Designing a minibinder for a Bacillota carbohydrate-binding protein

The target is a carbohydrate-binding protein from a Bacillota bacterium, possibly a single domain of it: MPITAGETVRVKYKGRLANQAGKVYLHMGFGRGNWHSVQDIPMRKTRDGAWNTNVEVIDAESALNFCFRSESNVWDNNNGMNWILEVHNG

The binder starts from this sequence: EYYDDDIDLDDDFTLVIIEGEKDGIRYVMVMPPSDFDGKYKFELTKDGILYVIDKNGNTKKFRFKYKNVVLQ

Predicted structure:
């Protein structure tokens, strides 16, 4: 299911960093290979132990690529595959 | 409010959830990890219940508030 450019989505993470890291960042970018507009967005931990943030979907007809890292640069990158969502114009 | 209120997951897999709204309708996308290699089977019912089943048949379930849940 694709996501829509111009919208905001909430990304929620519960994985190996969630209980081990003091801070989790969403590492994200747009593109279908080489990433552009790369950001590291600090996430907030909720009481259920998950981390979340809102993301603005800016690049139509592209993909949103992302993974997670700790403050100490320990990565959860989906075994190198990252997570990828298709972005459409609507 | 949305919510899946039971995400007591085993330590050995990653769950990523995307929440959004399209045409005034809220949705949830569940993105299991790419490396589950048959460790887990993910099954989503039309009523919005996600079952996570390990190789031994042990099952955990997650209920989402919204019916527009998809497994990505």
């Amino acid at each position: 299911m694709p996501i829509t450019a111009g919208e905001t989505v909430r990304v929620k993470y519960k994985g190996r960093l969630a209980n081990q890291a003091g801070k989790v960042y969403l590492h994200m970018g747009f593109g279908r290979g080489n990433w552009h507009s790369v950001q590291d967005i600090p996430m907030r931990k909720t009481r259920d132990g998950a981390w979340n943030t809102n993301v603005e979907v800016i690049d139509a007809e592209s993909a949103l690529n992302f993974c997670f890292r700790s403050e100490s640069n320990v990565w959860d990158n989906n075994n190198g595959m990252n997570w990828i969502l298709e972005v459409h114009n609507g | 409010e949305y919510y899946d209120d039971d995400i007591d997951l085993d330590d050995d897999f990653t769950l990523v959830i995307i929440e959004g709204e399209k045409d005034g309708i809220r949705y949830v996308m569940v993105m299991p990890p790419s490396d589950f290699d048959g460790k887990y089977k993910f099954e989503l019912t039309k009523d919005g219940i996600l079952y996570v089943i390990d190789k031994n048949g042990n099952t955990k379930k997650f209920r989402f508030k919204y019916k527009n849940v998809v497994l990505q």

Every structure and binding outcome here is predicted by computation, and none is measured.

Problem: Binder loop residue Y3 only grazes target K12 and D48, and D4 makes no lasting contact. Does the Y3F+D4R mutant lose predicted affinity relative to the parent sequence, the best design so far?

Solution: No, predicted affinity is about preserved, and the parent stays. F3 rests against target D48 and A50, while R4 sits near the like-charged target R47. Any benefit and cost may cancel.

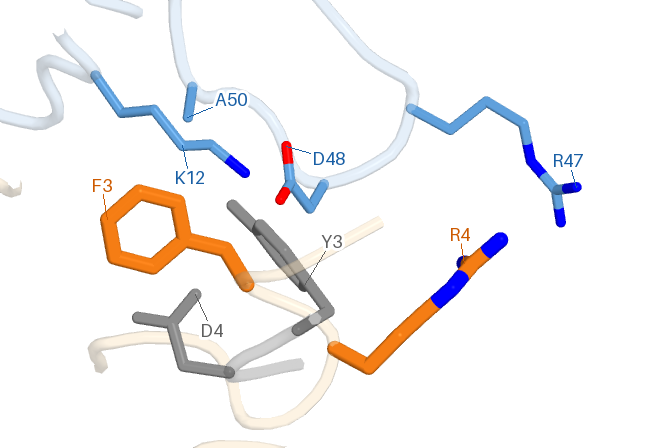
Y3F+D4R near target K12, R47, D48 and A50, with old side chains in gray (overlaid on the new pose), new ones in orange and target residues in blue. Throughout, dashed lines are the polar contacts of just the one model drawn; the text follows the consensus of the predictions, so the two can differ.

Problem: On the binder's second strand, I25 has no stable hold on the target, while M29 touches target M1 and L85. Is I25K+M29I predicted to bind better or worse than the parent?

Solution: Better, and this mutant becomes the parent sequence. K25 makes no lasting contact either, and I29 keeps methionine's partners. Binder D5 gains a salt bridge to target K12, while binder D35 loses a hydrogen bond to target N79. Branched isoleucine may steady the strand, but neither mutation can be credited alone.

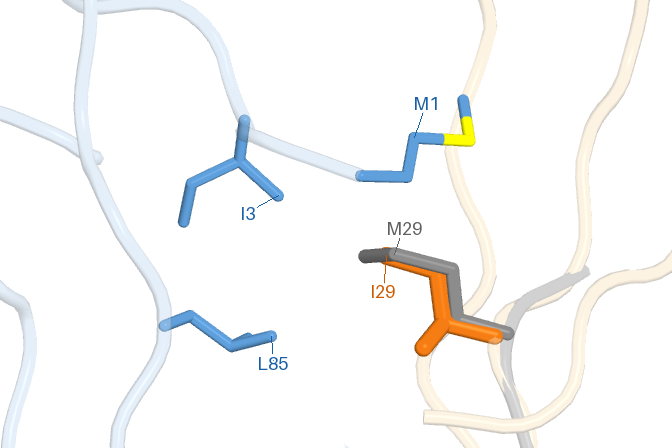
M29I beside target M1, I3 and L85.

Problem: Binder I29 now lies against target M1 and L85. Would I29K be expected to bind weaker than the parent, or stronger?

Solution: Weaker, most likely. K29 hydrogen-bonds to the backbone of target M1 and still touches L85, but binder Y27 and V70 lose hold of M1. A charge probably disrupts this nonpolar cluster.

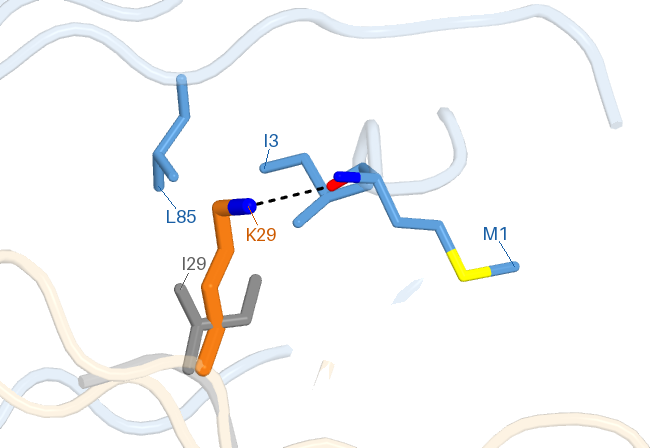
I29K beside target M1, I3 and L85.

Problem: L15, on the binder's first strand, pairs backbone to backbone with target K14. Suppose L15W were introduced. What would happen to predicted binding?

Solution: Probably little change, so the parent stays. W15 keeps the pairing and leans on target K14, while binder D5 loses its salt bridge and binder I7 its hydrogen bond to K14. The position seems to accept bulk without rewarding it.

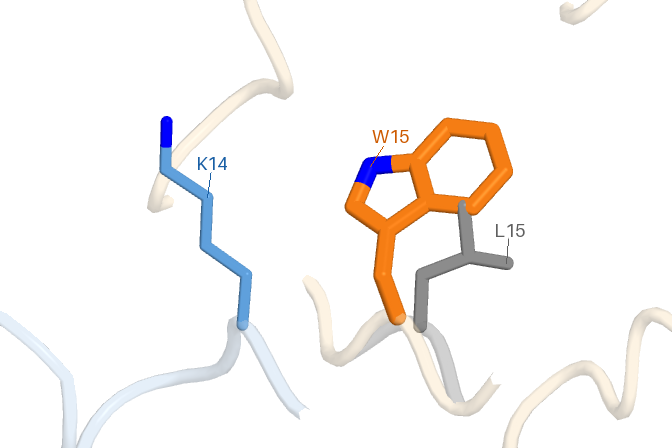
L15W beside target K14.

Problem: Binder L15 holds target K14 through its backbone. Could you tell me whether L15D loses or gains predicted affinity?

Solution: It loses affinity in the model. D15 keeps the pairing and touches target K14 and G15, but sits near the negative target D76, and binder T14 slips off target Y13. Repulsion, along with aspartate's poor fit to strands, may explain why it fails where tryptophan is tolerated.

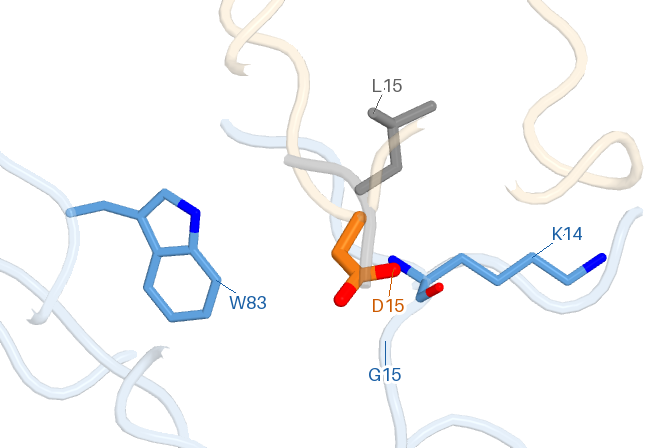
L15D with target K14, G15 and W83.

Problem: I18, on the binder's first strand, nestles among target V9, V11 and L85. What's the predicted binding verdict on I18Y?

Solution: Strongly unfavorable: much weaker binding is expected. Y18 keeps those partners and also reaches target I3, so lost contact at this site is not the cause. The large ring and its hydroxyl probably fit the hydrophobic pocket badly.

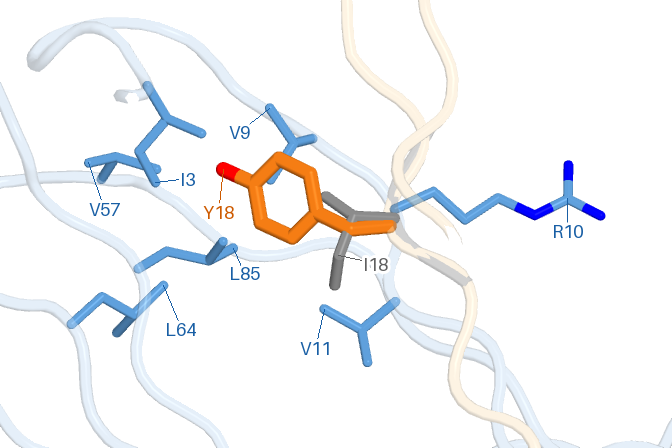
I18Y among target I3, V9, V11 and L85.

Problem: In a binder loop, D8 brushes target K14 and L9 rests against it. Does D8N+L9D lose predicted affinity?

Solution: No, it is roughly preserved, and the parent is kept. N8 has no lasting partner, and D9 hydrogen-bonds to target N19 instead of touching K14. This loop seems able to trade contacts cheaply.

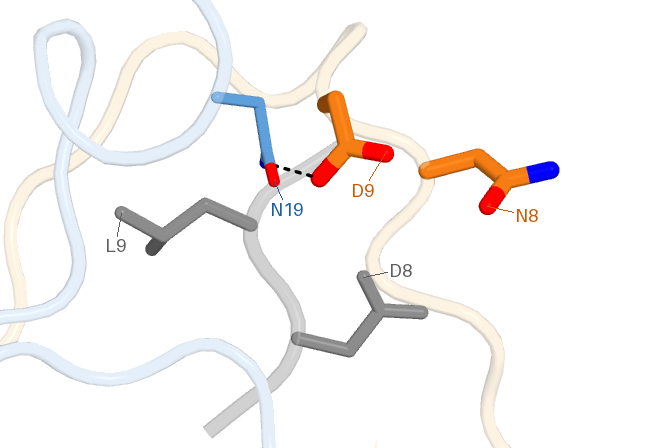
D8N+L9D near target N19, with the old binder overlaid on the new pose.

Problem: Binder I29 touches target M1 and L85. Is I29F predicted to bind better or worse than the parent?

Solution: Worse. F29 adds contact with target I3, but binder Y27 and V70 come away from target M1, as they do with lysine. The ring probably crowds its neighbors, so being hydrophobic is not enough here.

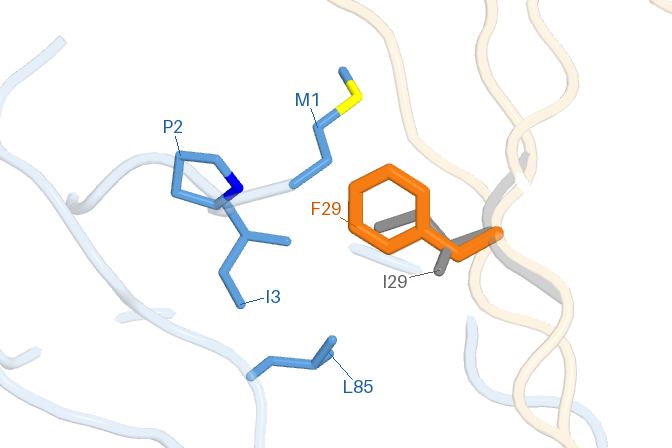
I29F beside target M1, P2, I3 and L85.

Problem: Binder L9 lies against target K14, and binder I18 against target V9, V11 and L85. Would L9Y+I18V be expected to bind weaker or stronger?

Solution: Probably neither, and the parent stands. Y9 keeps target K14 and hydrogen-bonds to the backbone of D48, while V18 keeps target V9 and L85 but loses V11. Valine shares isoleucine's branching next to the backbone, which may suffice, though Y9 could be masking a cost.

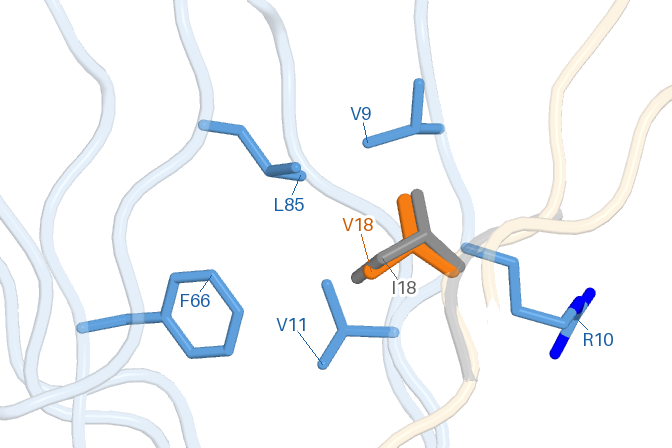
I18V among target V9, V11, F66 and L85.

Problem: Binder I17 pairs its backbone with target K12, and Y27, on the second strand, touches target M1. Suppose I17M+Y27M were introduced. What would happen to predicted binding?

Solution: It would probably weaken a great deal. M17 keeps the pairing and adds side-chain contact with target K12, and M27 still touches target M1. Binder D5 and L9 lose contacts, but they also do so in harmless mutants. Flexible methionines may support the strands less well, though the contacts do not settle the cause.

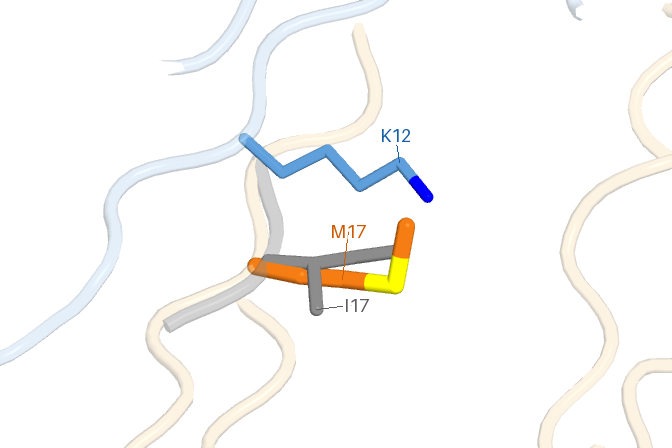
I17M beside target K12.

Problem: M31, on the binder's second strand, covers target W83 and L85. Could you tell me whether M31T loses or gains predicted affinity?

Solution: It is predicted to lose affinity. T31 retains target W83 but no longer reaches L85. Threonine is probably too short and polar to cover this hydrophobic surface.

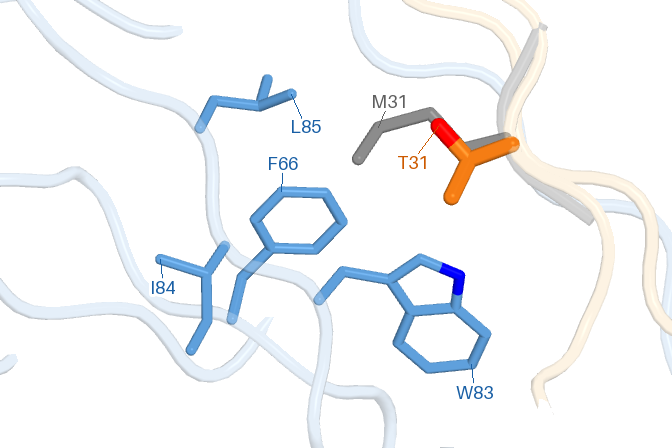
M31T near target F66, W83, I84 and L85.

Problem: Binder L9 touches target K14, and binder M31 touches target W83 and L85. What's the predicted verdict on L9H+M31Q?

Solution: Unfavorable: weaker binding is expected. H9 only skims target N19. Q31 keeps both partners and hydrogen-bonds to the backbone of target I84. Other mutants tolerate changes at position 9, so the polar amide on a nonpolar patch is the likelier cause, though it is not tested alone.

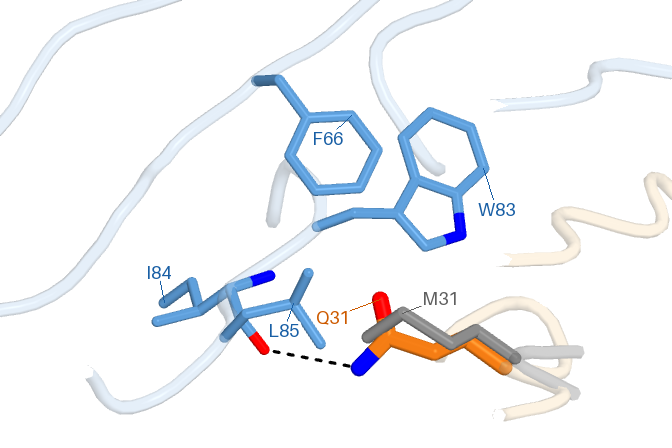
M31Q near target F66, W83, I84 and L85.

Problem: Binder I18 sits among target V9, V11 and L85. Does I18M lose predicted affinity?

Solution: Yes, affinity is lost in the model. M18 reaches target I3 and F66 and keeps V9 and L85, but gives up V11. Since the valine mutant also loses V11 and holds level, methionine's flexible, unbranched shape is the more plausible problem.

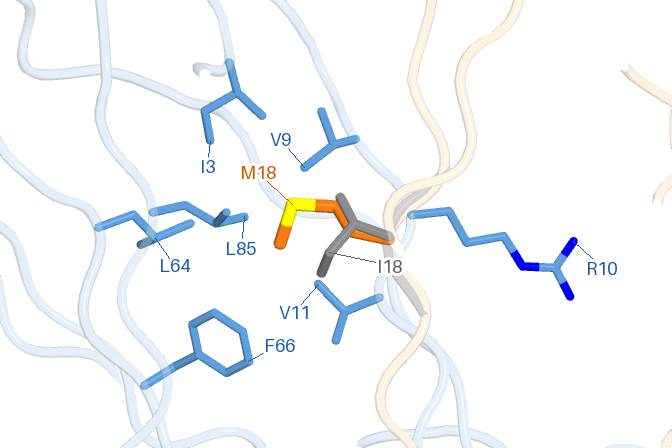
I18M among target I3, V9, V11, F66 and L85.

Problem: Binder I18 contacts target V9, V11 and L85, and binder loop residue D35 touches target N79. Is I18L+D35L predicted to bind better or worse than the parent?

Solution: Worse. L18 keeps target V11 and L85 but loses V9, while L35 still touches target N79. Leucine branches farther from the backbone than isoleucine and may fit less well, although D35L could share the blame.

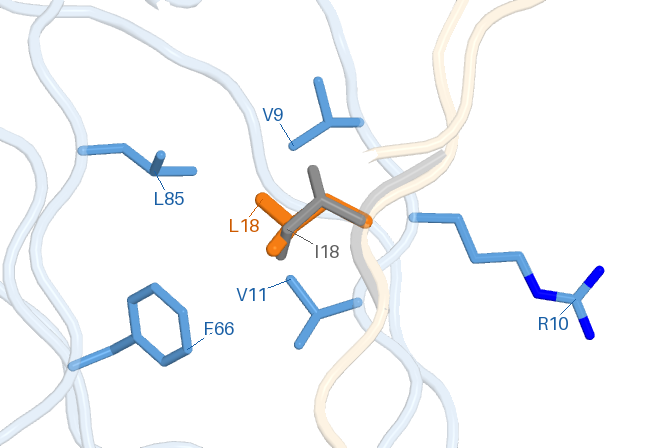
I18L among target V9, V11, F66 and L85.

Problem: F42, on the binder's third strand, makes no lasting contact with the target. Would F42Y be expected to bind weaker than the parent, or stronger?

Solution: Stronger, most likely, and it becomes the parent sequence. Y42 also stays clear of the target. Elsewhere, binder M31 gains a backbone hydrogen bond to target W83, binder E1 replaces D5 in the salt bridge to target K12, and binder I7 and L9 release target K14. The effect is presumably indirect, perhaps through the binder's own fold.

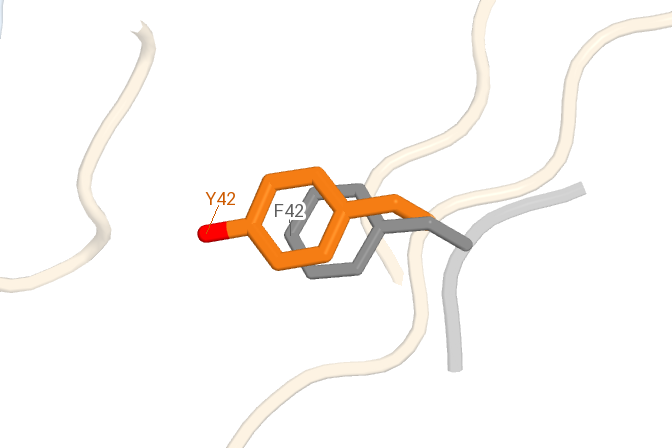
F42Y, with no target residue close enough to be drawn.

Problem: Binder I18 now touches target V9, V11, F66 and L85, while the terminal Q72 rests on target M1 and hydrogen-bonds to its backbone. Suppose I18K+Q72N were introduced. What would happen to predicted binding?

Solution: It would probably weaken sharply. The binder adopts a different pose, in which neither new residue holds the target. The cost of burying a charge in the hydrophobic pocket is the likely reason, though Q72N may contribute.

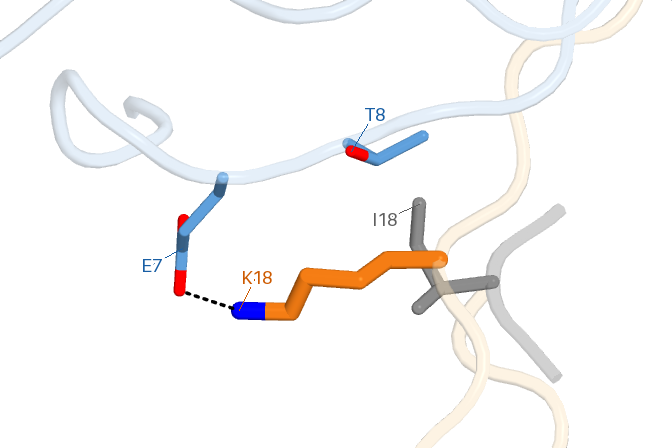
I18K near target E7 and T8, with the old binder overlaid on the new pose.

Problem: Binder Y27 rests against target M1. Could you tell me whether Y27K loses or gains predicted affinity?

Solution: It is expected to lose affinity, even though K27 still touches target M1 and forms a salt bridge with E7. An exposed ion pair may not make up for the ring's broad surface, a reading that also fits the mutant containing Y27M.

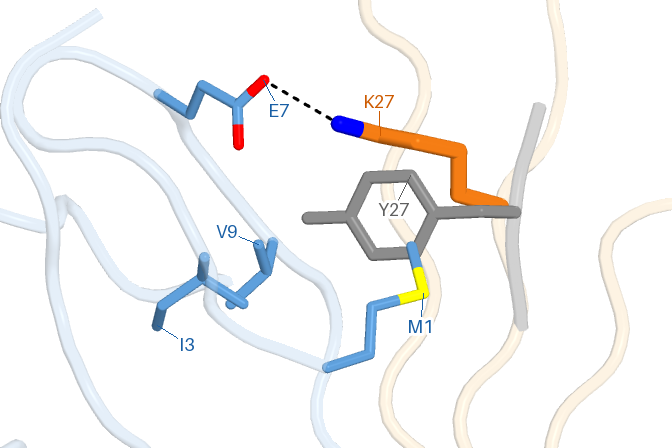
Y27K near target M1, I3, E7 and V9.

Problem: Binder M31 covers target W83 and L85 and makes a backbone hydrogen bond to W83. What's the predicted verdict on M31I?

Solution: Indifferent: no real change is expected, and the parent is retained. I31 loses the hydrogen bond but covers both residues. Together with the threonine and glutamine mutants, this suggests that nonpolar coverage matters most here.

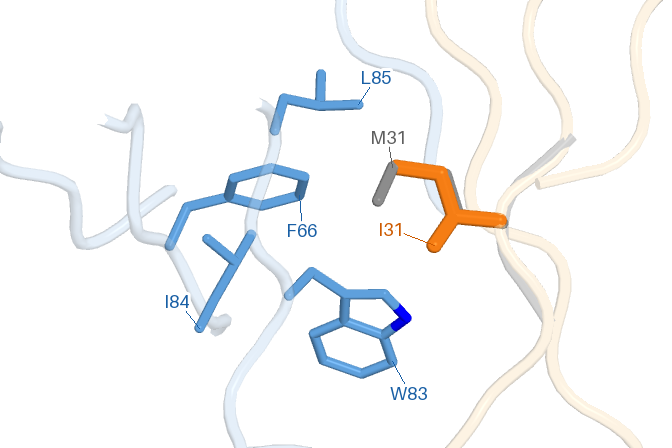
M31I near target F66, W83, I84 and L85.

Problem: Binder I29 touches target M1, and binder loop residue S34 hydrogen-bonds with target N78 and N79. Does I29F+S34R lose predicted affinity?

Solution: Yes, a large loss is predicted. F29 touches target M1, but binder Y27 and V70 again lose it. R34 lies against target M81 and keeps none of serine's hydrogen bonds. I29F alone weakens predicted binding in the earlier parent, and losing this polar anchor probably deepens the damage.

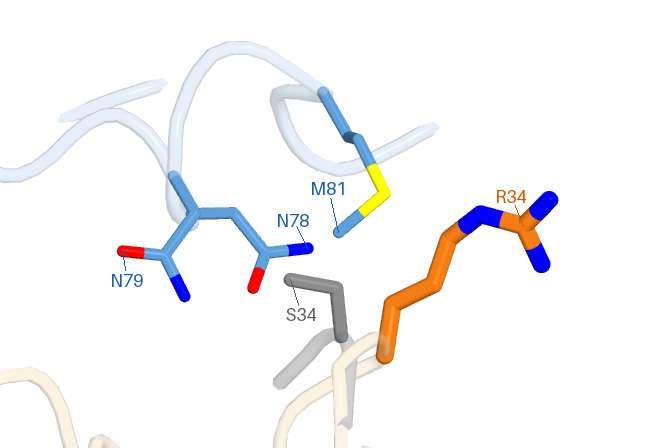
S34R near target N78, N79 and M81.

The best design carries I25K+M29I+F42Y and is predicted to bind far better than the start, with a confidently modelled interface: EYYDDDIDLDDDFTLVIIEGEKDGKRYVIVMPPSDFDGKYKYELTKDGILYVIDKNGNTKKFRFKYKNVVLQ

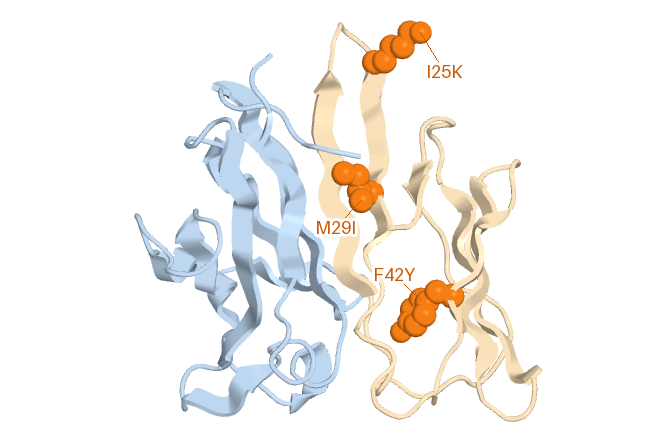
The final complex, with the target in pale blue, the binder in pale orange and side chains that differ from the start as orange spheres.

The predictions favor a binder whose L15, I17 and E19 pair through the backbone with target K14, K12 and R10. Between them, binder V16 covers target F66, F68 and W83, and binder I18 fills the pocket of target V9, V11, F66 and L85. Position 18 appears to need a compact hydrophobe branched next to the backbone: isoleucine, or possibly valine.

On the second strand, the models favor tyrosine at 27 and isoleucine at 29, which surround target M1 together with binder V70 and Q72. They favor methionine or isoleucine at 31, over target W83 and L85. Binder S34 supplies a small polar anchor at target N78 and N79, and tyrosine at 42 helps without touching the target. The loop near the binder's N-terminus is comparatively forgiving.

The predictions argue against aspartate at 15, a ring or charge at 18 or 29, methionine at 18, and polar residues at 31. Replacing Y27 with lysine also fares poorly, as do the combinations containing I17M, I18L or S34R. On this target, an extra hydrogen bond or salt bridge does not appear to repay a poorer hydrophobic fit.